A site that mixes exposed hydrophobic side chains with charges of both signs poses a double problem: a binder must cover the former without burying the latter unpaired. The target here, a YCII-related domain-containing protein from Spirosoma, presented such a surface across a helix and a nearby loop. All structures and binding outcomes below were computed, and none was tested by experiment.

Target sequence: MQYVVHAYDHTDADALDRRMATRPAHLDYVRELKAKGQFVLGGALLDPVGQMIGSMLLLDLETEEQLADYLKSDPYIVQGVWDKVDVKPFRRADV

Starting binder: VRKFDIEEAYKKYKRYQKIVKRQVRKALKTKNENYIRDLLSELEYASKRFRELLKEADPKDPKERKIVKEALRYLIKGPESYAEFLRELLR

Backbone model:
Amino acid sequence: MQYVVHAYDHTDADALDRRMATRPAHLDYVRELKAKGQFVLGGALLDPVGQMIGSMLLLDLETEEQLADYLKSDPYIVQGVWDKVDVKPFRRADV
Amino acid sequence: VRKFDIEEAYKKYKRYQKIVKRQVRKALKTKNENYIRDLLSELEYASKRFRELLKEADPKDPKERKIVKEALRYLIKGPESYAEFLRELLR
Repeated sequence: MQYVVHAYDHTDADALDRRMATRPAHLDYVRELKAKGQFVLGGALLDPVGQMIGSMLLLDLETEEQLADYLKSDPYIVQGVWDKVDVKPFRRADV
Repeated sequence: VRKFDIEEAYKKYKRYQKIVKRQVRKALKTKNENYIRDLLSELEYASKRFRELLKEADPKDPKERKIVKEALRYLIKGPESYAEFLRELLR
């Protein structure tokens, strides 16, 4: 089952600093997901001037347990970089 | 119509560069070469994107012309020079 993750950072003065401090761990974690075939694509959501304000990920997970493990494990969740995290099951259009 | 204020964009860019530079200093102290490379990539992307934003300034607005001139000088002497230093260090 594919899942789309839309996540937005906190808006306080330190939010971007927390993201940048945590980003090495997040990128290493995403590389681990990719090695397991669990990461399809993703990146930073940007404001109009190109500052990072959130994330989008497309995951490919076999079980609800793997989704639950993701939600407990992503360094951006664990370290409080993301304020709001929305996850939806996802079906690609047949085009 | 442009979706941003050039002066606000420049202030945000400067703040972002301070944050990235602090993270580079921490990564150098801990010898985290992978993160230094990630931060170098980010410095280069941010500088390139900001140069593209500066091209959207109104050439008929004296205030915006002054901001562009100051911002280009800042880019050359600051983050772009710092990125060049890091590239040489990582060779």

In the starting model, the binder's first helix lay against the target's L16, D17 and M20. Its second helix ran from the target's R23, P24, L27 and R31 to the loop spanning D47 to M52. Each design was made from the running best and compared with it.

For binding to the target, D38L+L53I was predicted to be harmful. On the binder's second helix, D38 had touched the target's L27 and formed a salt bridge with R31, while L53 rested on the target's V49. Leucine could not preserve that ion pair, a plausible cost, but the variant had no reliable docking position to examine.

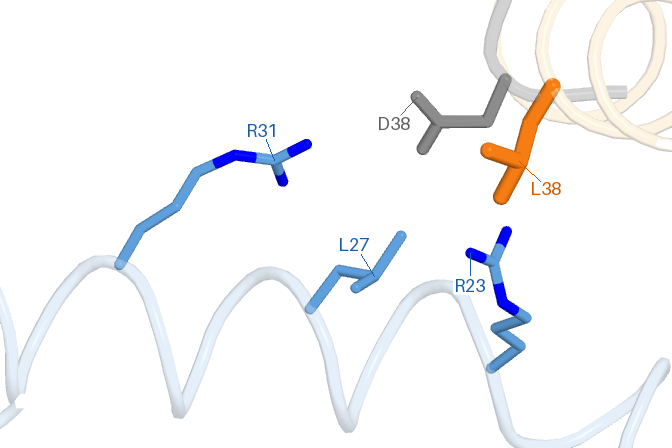
D38L near the target's R23, L27 and R31, with the old side chain gray, the new one orange and target residues blue. Throughout, dashed lines are the polar contacts of just the one model drawn; only those that persist from model to model count as bonds in the text.

For the A9S+S47E variant, predicted affinity fell. Binder A9, on the first helix, had touched the target's V49, whereas binder S47 had no lasting contact. A hydroxyl beside valine may have been unfavorable, although the model could not place this variant with confidence and the added charge might also have mattered.

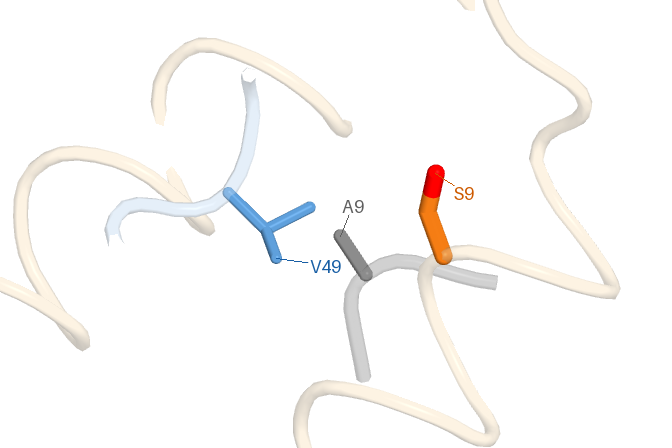
A9S near the target's V49.

In the model, N34Q+E42V appeared to leave the binder better at binding the target. Binder Q34 just reached the target's R31, which asparagine had not steadily done, and V42 lay against the target's M52 as glutamate had. Elsewhere, binder D38 gained a salt bridge to the target's R23, and binder Y16 met G50 and Q51 in the target loop, while F4 and A9 left that loop. The gain may have reflected this wider resettling. Both substitutions were kept.

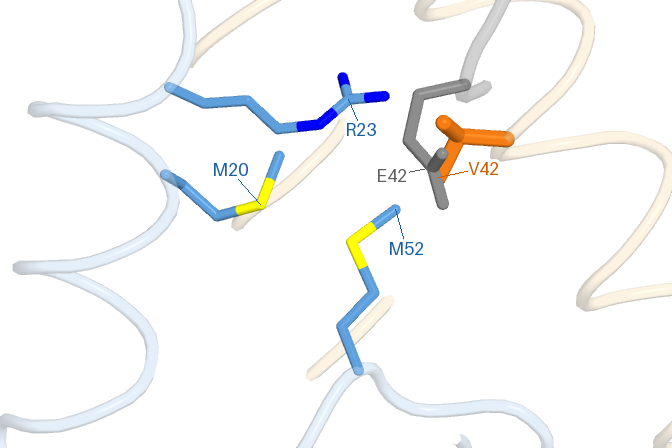
E42V among the target's M20, R23 and M52.

It seemed that Q23M+V42E+A46M+L53V left predicted affinity higher. Binder M23 kept glutamine's contact with the target's M20, now pairing two nonpolar side chains. The restored E42 also touched that methionine and formed a salt bridge with the target's R23. Binder M46 had no steady partner, and the smaller V53 retained the target's V49 while releasing P48. No single substitution could be credited, and all four were carried forward.

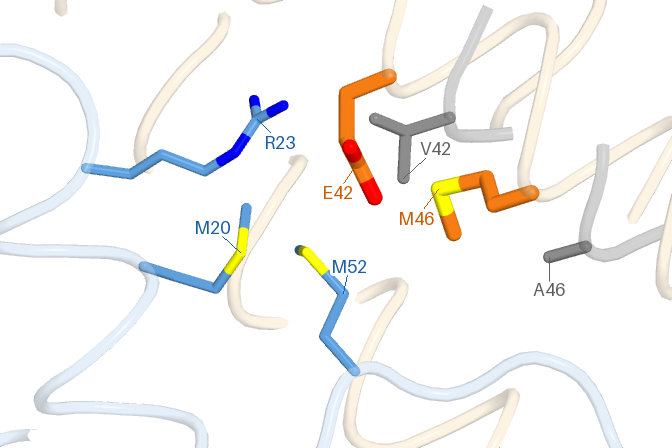
V42E and A46M near the target's M20, R23 and M52.

Y16K+V53S was predicted to be very harmful to binding, and it yielded no dependable model of the complex. Binder Y16 had covered the target's L16 and M20, and V53 had covered the target's V49. Putting a charge and a small polar group in their places probably weakened both hydrophobic patches.

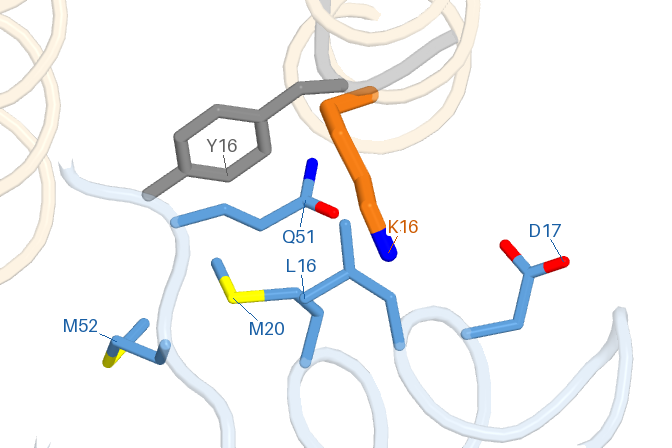
Y16K, laid onto the earlier design's pose, near the target's L16, D17, M20, Q51 and M52.

For the N32D+R49V variant, computed affinity fell sharply. Binder R49 had hydrogen-bonded to the backbone of the target's P48 and touched G50, while N32 sat in a binder loop without a regular partner. Valine could not make that hydrogen bond, but with the binding position unresolved, the loss could not be assigned to either substitution.

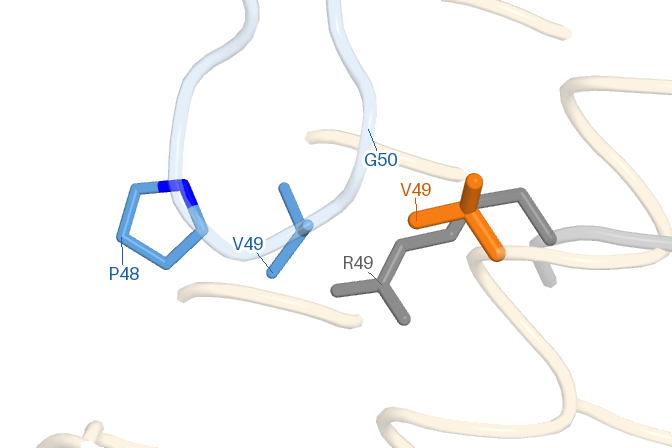
R49V beside the target's P48, V49 and G50.

In the model, K12Y+R49V appeared to improve binding. Binder K12 had formed a salt bridge with the target's D47 and touched Q51. Tyrosine gave up the ion pair but lay against the target's L16 and Q51 and hydrogen-bonded to the backbone of M52, using both its ring and its polar tip. The binder's new V49 found a hydrophobic partner in the target's L46, and binder E8 gained a hydrogen bond to the target's Q51. Since R49V occurred in both this design and the preceding one, its accompanying substitution evidently made the difference. This pair was kept.

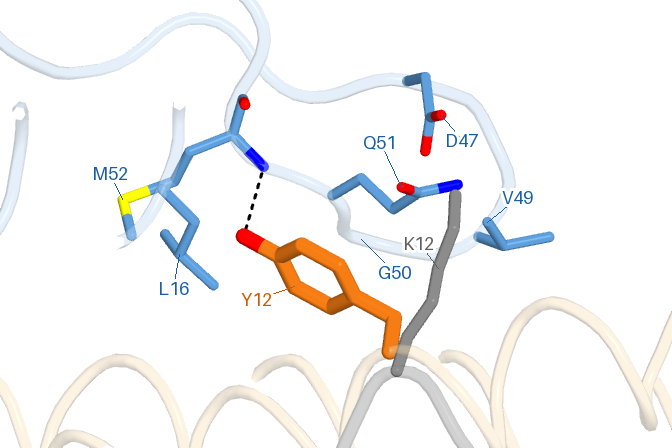
K12Y among the target's L16, D47, V49, G50, Q51 and M52.

Q34E+D38L+E42D+V49Y seemed to leave predicted affinity much lower. Binder E34 formed a salt bridge with the target's R31, D42 still paired with R23, and Y49 still touched L46. However, binder L38 lost aspartate's salt bridge to the target's R31 and its backbone hydrogen bond to R23, and the shorter D42 no longer reached the target's M20. Binder E8 also lost its hydrogen bond. Both designs containing D38L had now fared worse, suggesting that aspartate suited this position despite the like charge of the target's nearby D28.

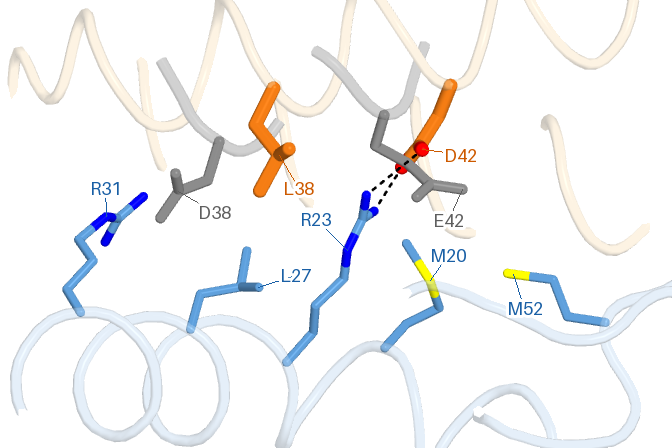
D38L and E42D near the target's M20, R23, L27, R31 and M52.

For binding to the target, F4A+V53L was computed to be harmful. In the binder's N-terminal loop, alanine only grazed the target's V49, which F4 had covered. Binder L53 touched that valine as V53 had, but binder Y13 lost a hydrogen bond to its backbone, and binder R2 left the target's P48. Either the missing ring or the bulkier leucine might have disturbed the fit.

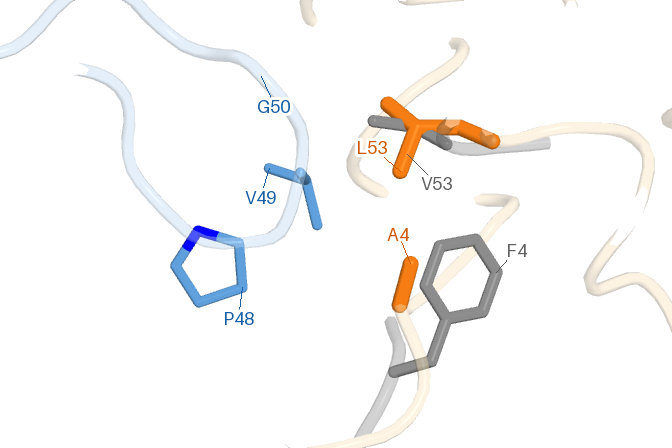
V53L and F4A near the target's P48, V49 and G50.

For the Y13F+R15Q+Q34L+E42R variant, predicted affinity fell steeply, and no trustworthy complex emerged. Binder Y13 and R15 had hydrogen-bonded to the target backbone at V49 and A13, respectively, and Q34 had touched the target's R31. Phenylalanine lacked the necessary hydroxyl, while E42R put a positive charge where glutamate had paired with the target's R23. Repulsion was a likely contributor.

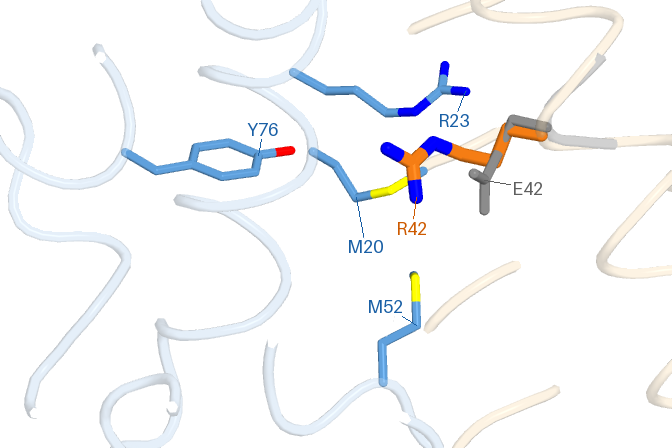
E42R, laid onto the earlier design's pose, near the target's M20, R23, M52 and Y76.

In the model, F4K+S41E appeared to leave the binder better at binding. Binder K4, like alanine before it, only brushed the target's P48 and V49, so the phenyl ring was dispensable in this setting. Binder S41 had made no steady contact, whereas E41 joined E42 in pairing with the target's R23. This added salt bridge may have outweighed the packing lost at binder R2, A9 and E42. Both substitutions passed into the running best.

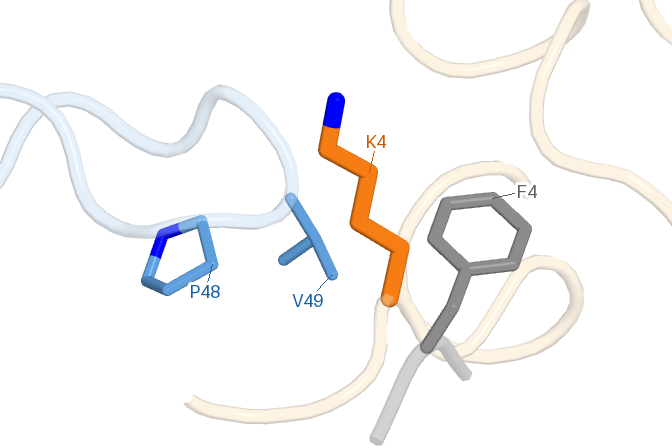
F4K beside the target's P48 and V49.

It seemed that E8A+R15K+I19V+E42R left computed affinity far lower, with the binder's placement uncertain. Alanine could not make the hydrogen bond from binder E8 to the target's Q51, and valine shortened I19, which had touched the target's L16, D17 and M20. Binder R15 had made only marginal contacts. E42R again reversed a charge facing the target's R23, though it had not been tested alone.

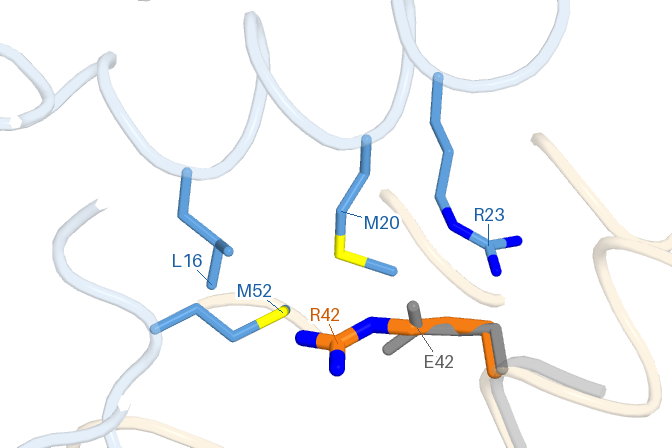
E42R, laid onto the earlier design's pose, near the target's L16, M20, R23 and M52.

A9L+L39D was predicted to be strongly detrimental to binding. Binder A9 and L39 had only skimmed the target's V49 and R23, respectively, and neither replacement made a lasting contact. The binder shifted on the target, separating binder E41 from target R23 and binder M46 from target M52. Added bulk at position 9, or a charge replacing leucine at 39, may have altered how the helices sat together.

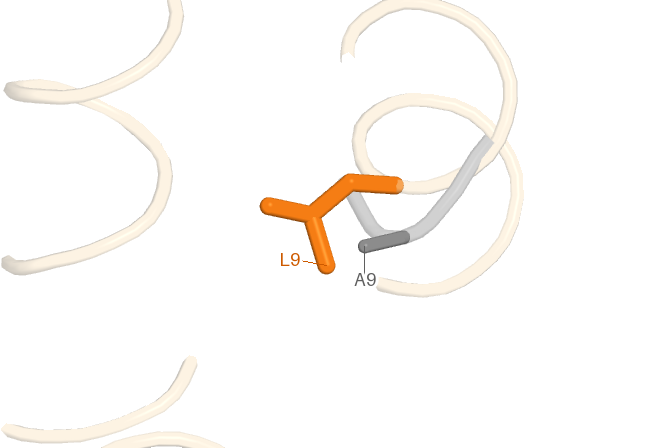
A9L, with the old binder laid onto the new pose and no target residue close enough to be drawn.

For the Y12F+I19W variant, modelled affinity dropped markedly. Without the hydroxyl, binder F12 lost the hydrogen bond to the backbone of the target's M52, and it touched G50 and Q51 but no longer L16. Binder W19 kept only the target's D17 among isoleucine's partners, and binder Y16 lost the target's M20 and M52. The larger ring may have pried the first helix from its hydrophobic seat.

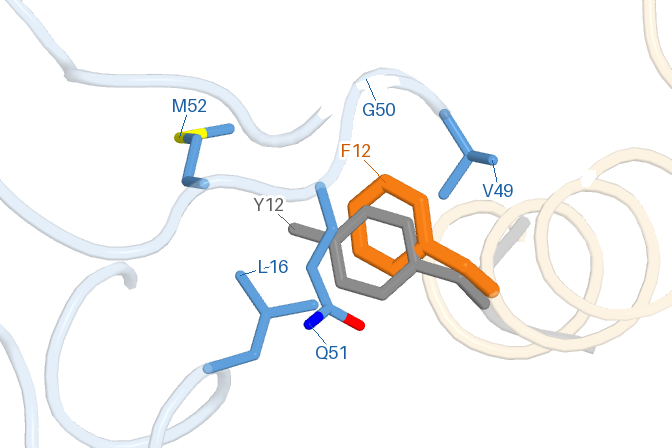
Y12F near the target's L16, V49, G50, Q51 and M52.

In the model, R15K+I19L appeared to leave the binder much worse at binding. Yet binder K15 gained a salt bridge to the target's D17, packing against L16 and a hydrogen bond to the backbone of A13, while L19 kept all of isoleucine's partners. Binder M46 did lose the target's M52, but the contacts did not explain so large a decline.

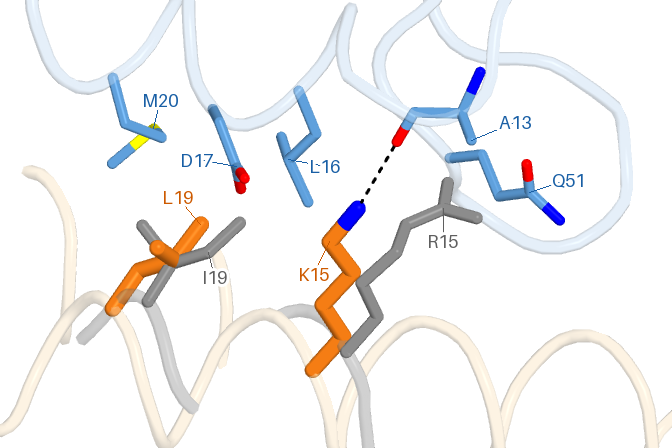
I19L and R15K near the target's A13, L16, D17, M20 and Q51.

Q34L+E41Y seemed to leave predicted affinity far lower. Binder L34 touched the target's R31 as glutamine had, but offered it no polar group. Binder Y41 scarcely reached the target's R23, and the salt bridge made by glutamate was gone. Both arginines thus faced less polar partners, a probable source of the loss.

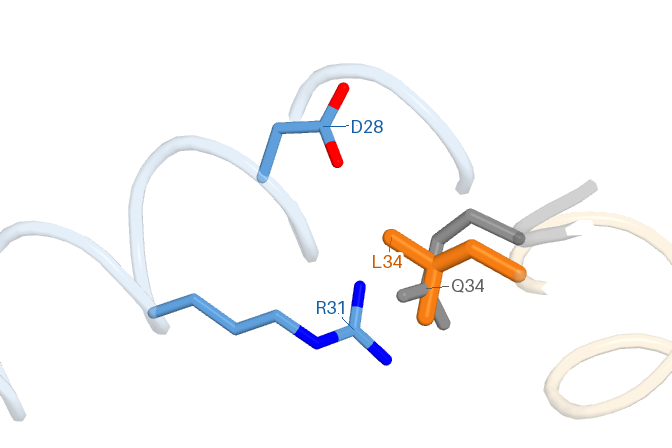
Q34L beside the target's D28 and R31.

For binding to the target, Q34E+E41N was predicted to be very harmful. Binder E34 gained a salt bridge with the target's R31, but N41 lost the one with R23. Binder D38 also lost its backbone hydrogen bond to the target's R23 and its packing on L27. As in the earlier Q34E design, a new ion pair with R31 apparently did not offset the accompanying losses.

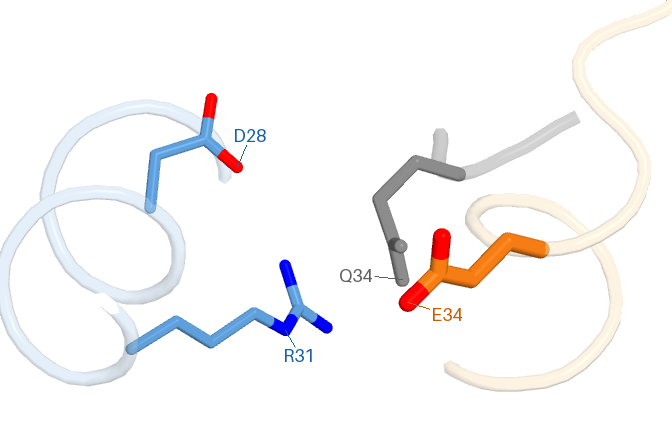
Q34E beside the target's D28 and R31.

The best design overall was therefore the one produced by F4K+S41E. It differed from the start by F4K+K12Y+Q23M+N34Q+S41E+A46M+R49V+L53V, and it was predicted to bind far better, with a confidently modelled interface.

Final binder: VRKKDIEEAYKYYKRYQKIVKRMVRKALKTKNEQYIRDLLEELEYMSKVFREVLKEADPKDPKERKIVKEALRYLIKGPESYAEFLRELLR

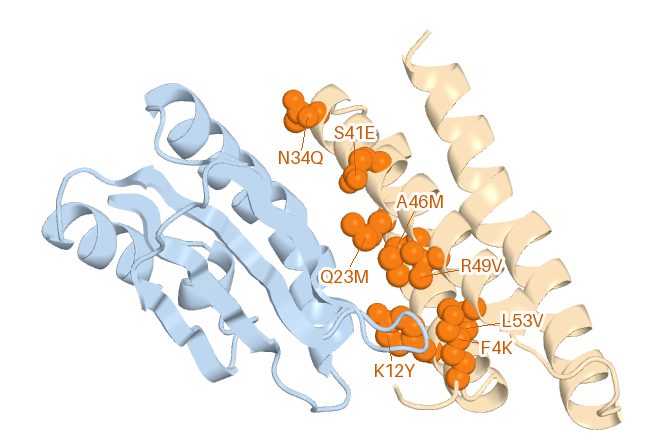
The final complex, with the target pale blue, the binder pale orange and the side chains that differ from the start as orange spheres.

The predictions favored a binder with hydrophobic cover for the target's nonpolar patches and acidic partners for its arginines, although substitutions made in groups left individual contributions uncertain. On the binder's first helix, Y16, I19 and M23 covered the patch around the target's M20. Y12 supplied a ring against the target's L16 and a hydrogen bond to the backbone of M52, while binder E8 and R22 paired with the target's Q51 and D17. On the second helix, the models favored D38 facing the target's R31, with neutral, polar Q34 alongside, and glutamates at 41 and 42 facing the target's R23. Binder Y35 covered the target's P24, and nonpolar M46, V49 and V53 met the target's L46, M52 and V49.

The computed outcomes argued against a positive charge at binder position 42, removal of the acid at 38 or 41, loss of the tyrosine hydroxyl at 12, and replacement of I19. They also disfavored making positions 16 and 53 polar together. An added salt bridge was no guarantee of higher predicted affinity, particularly when existing packing or hydrogen bonds were lost with it.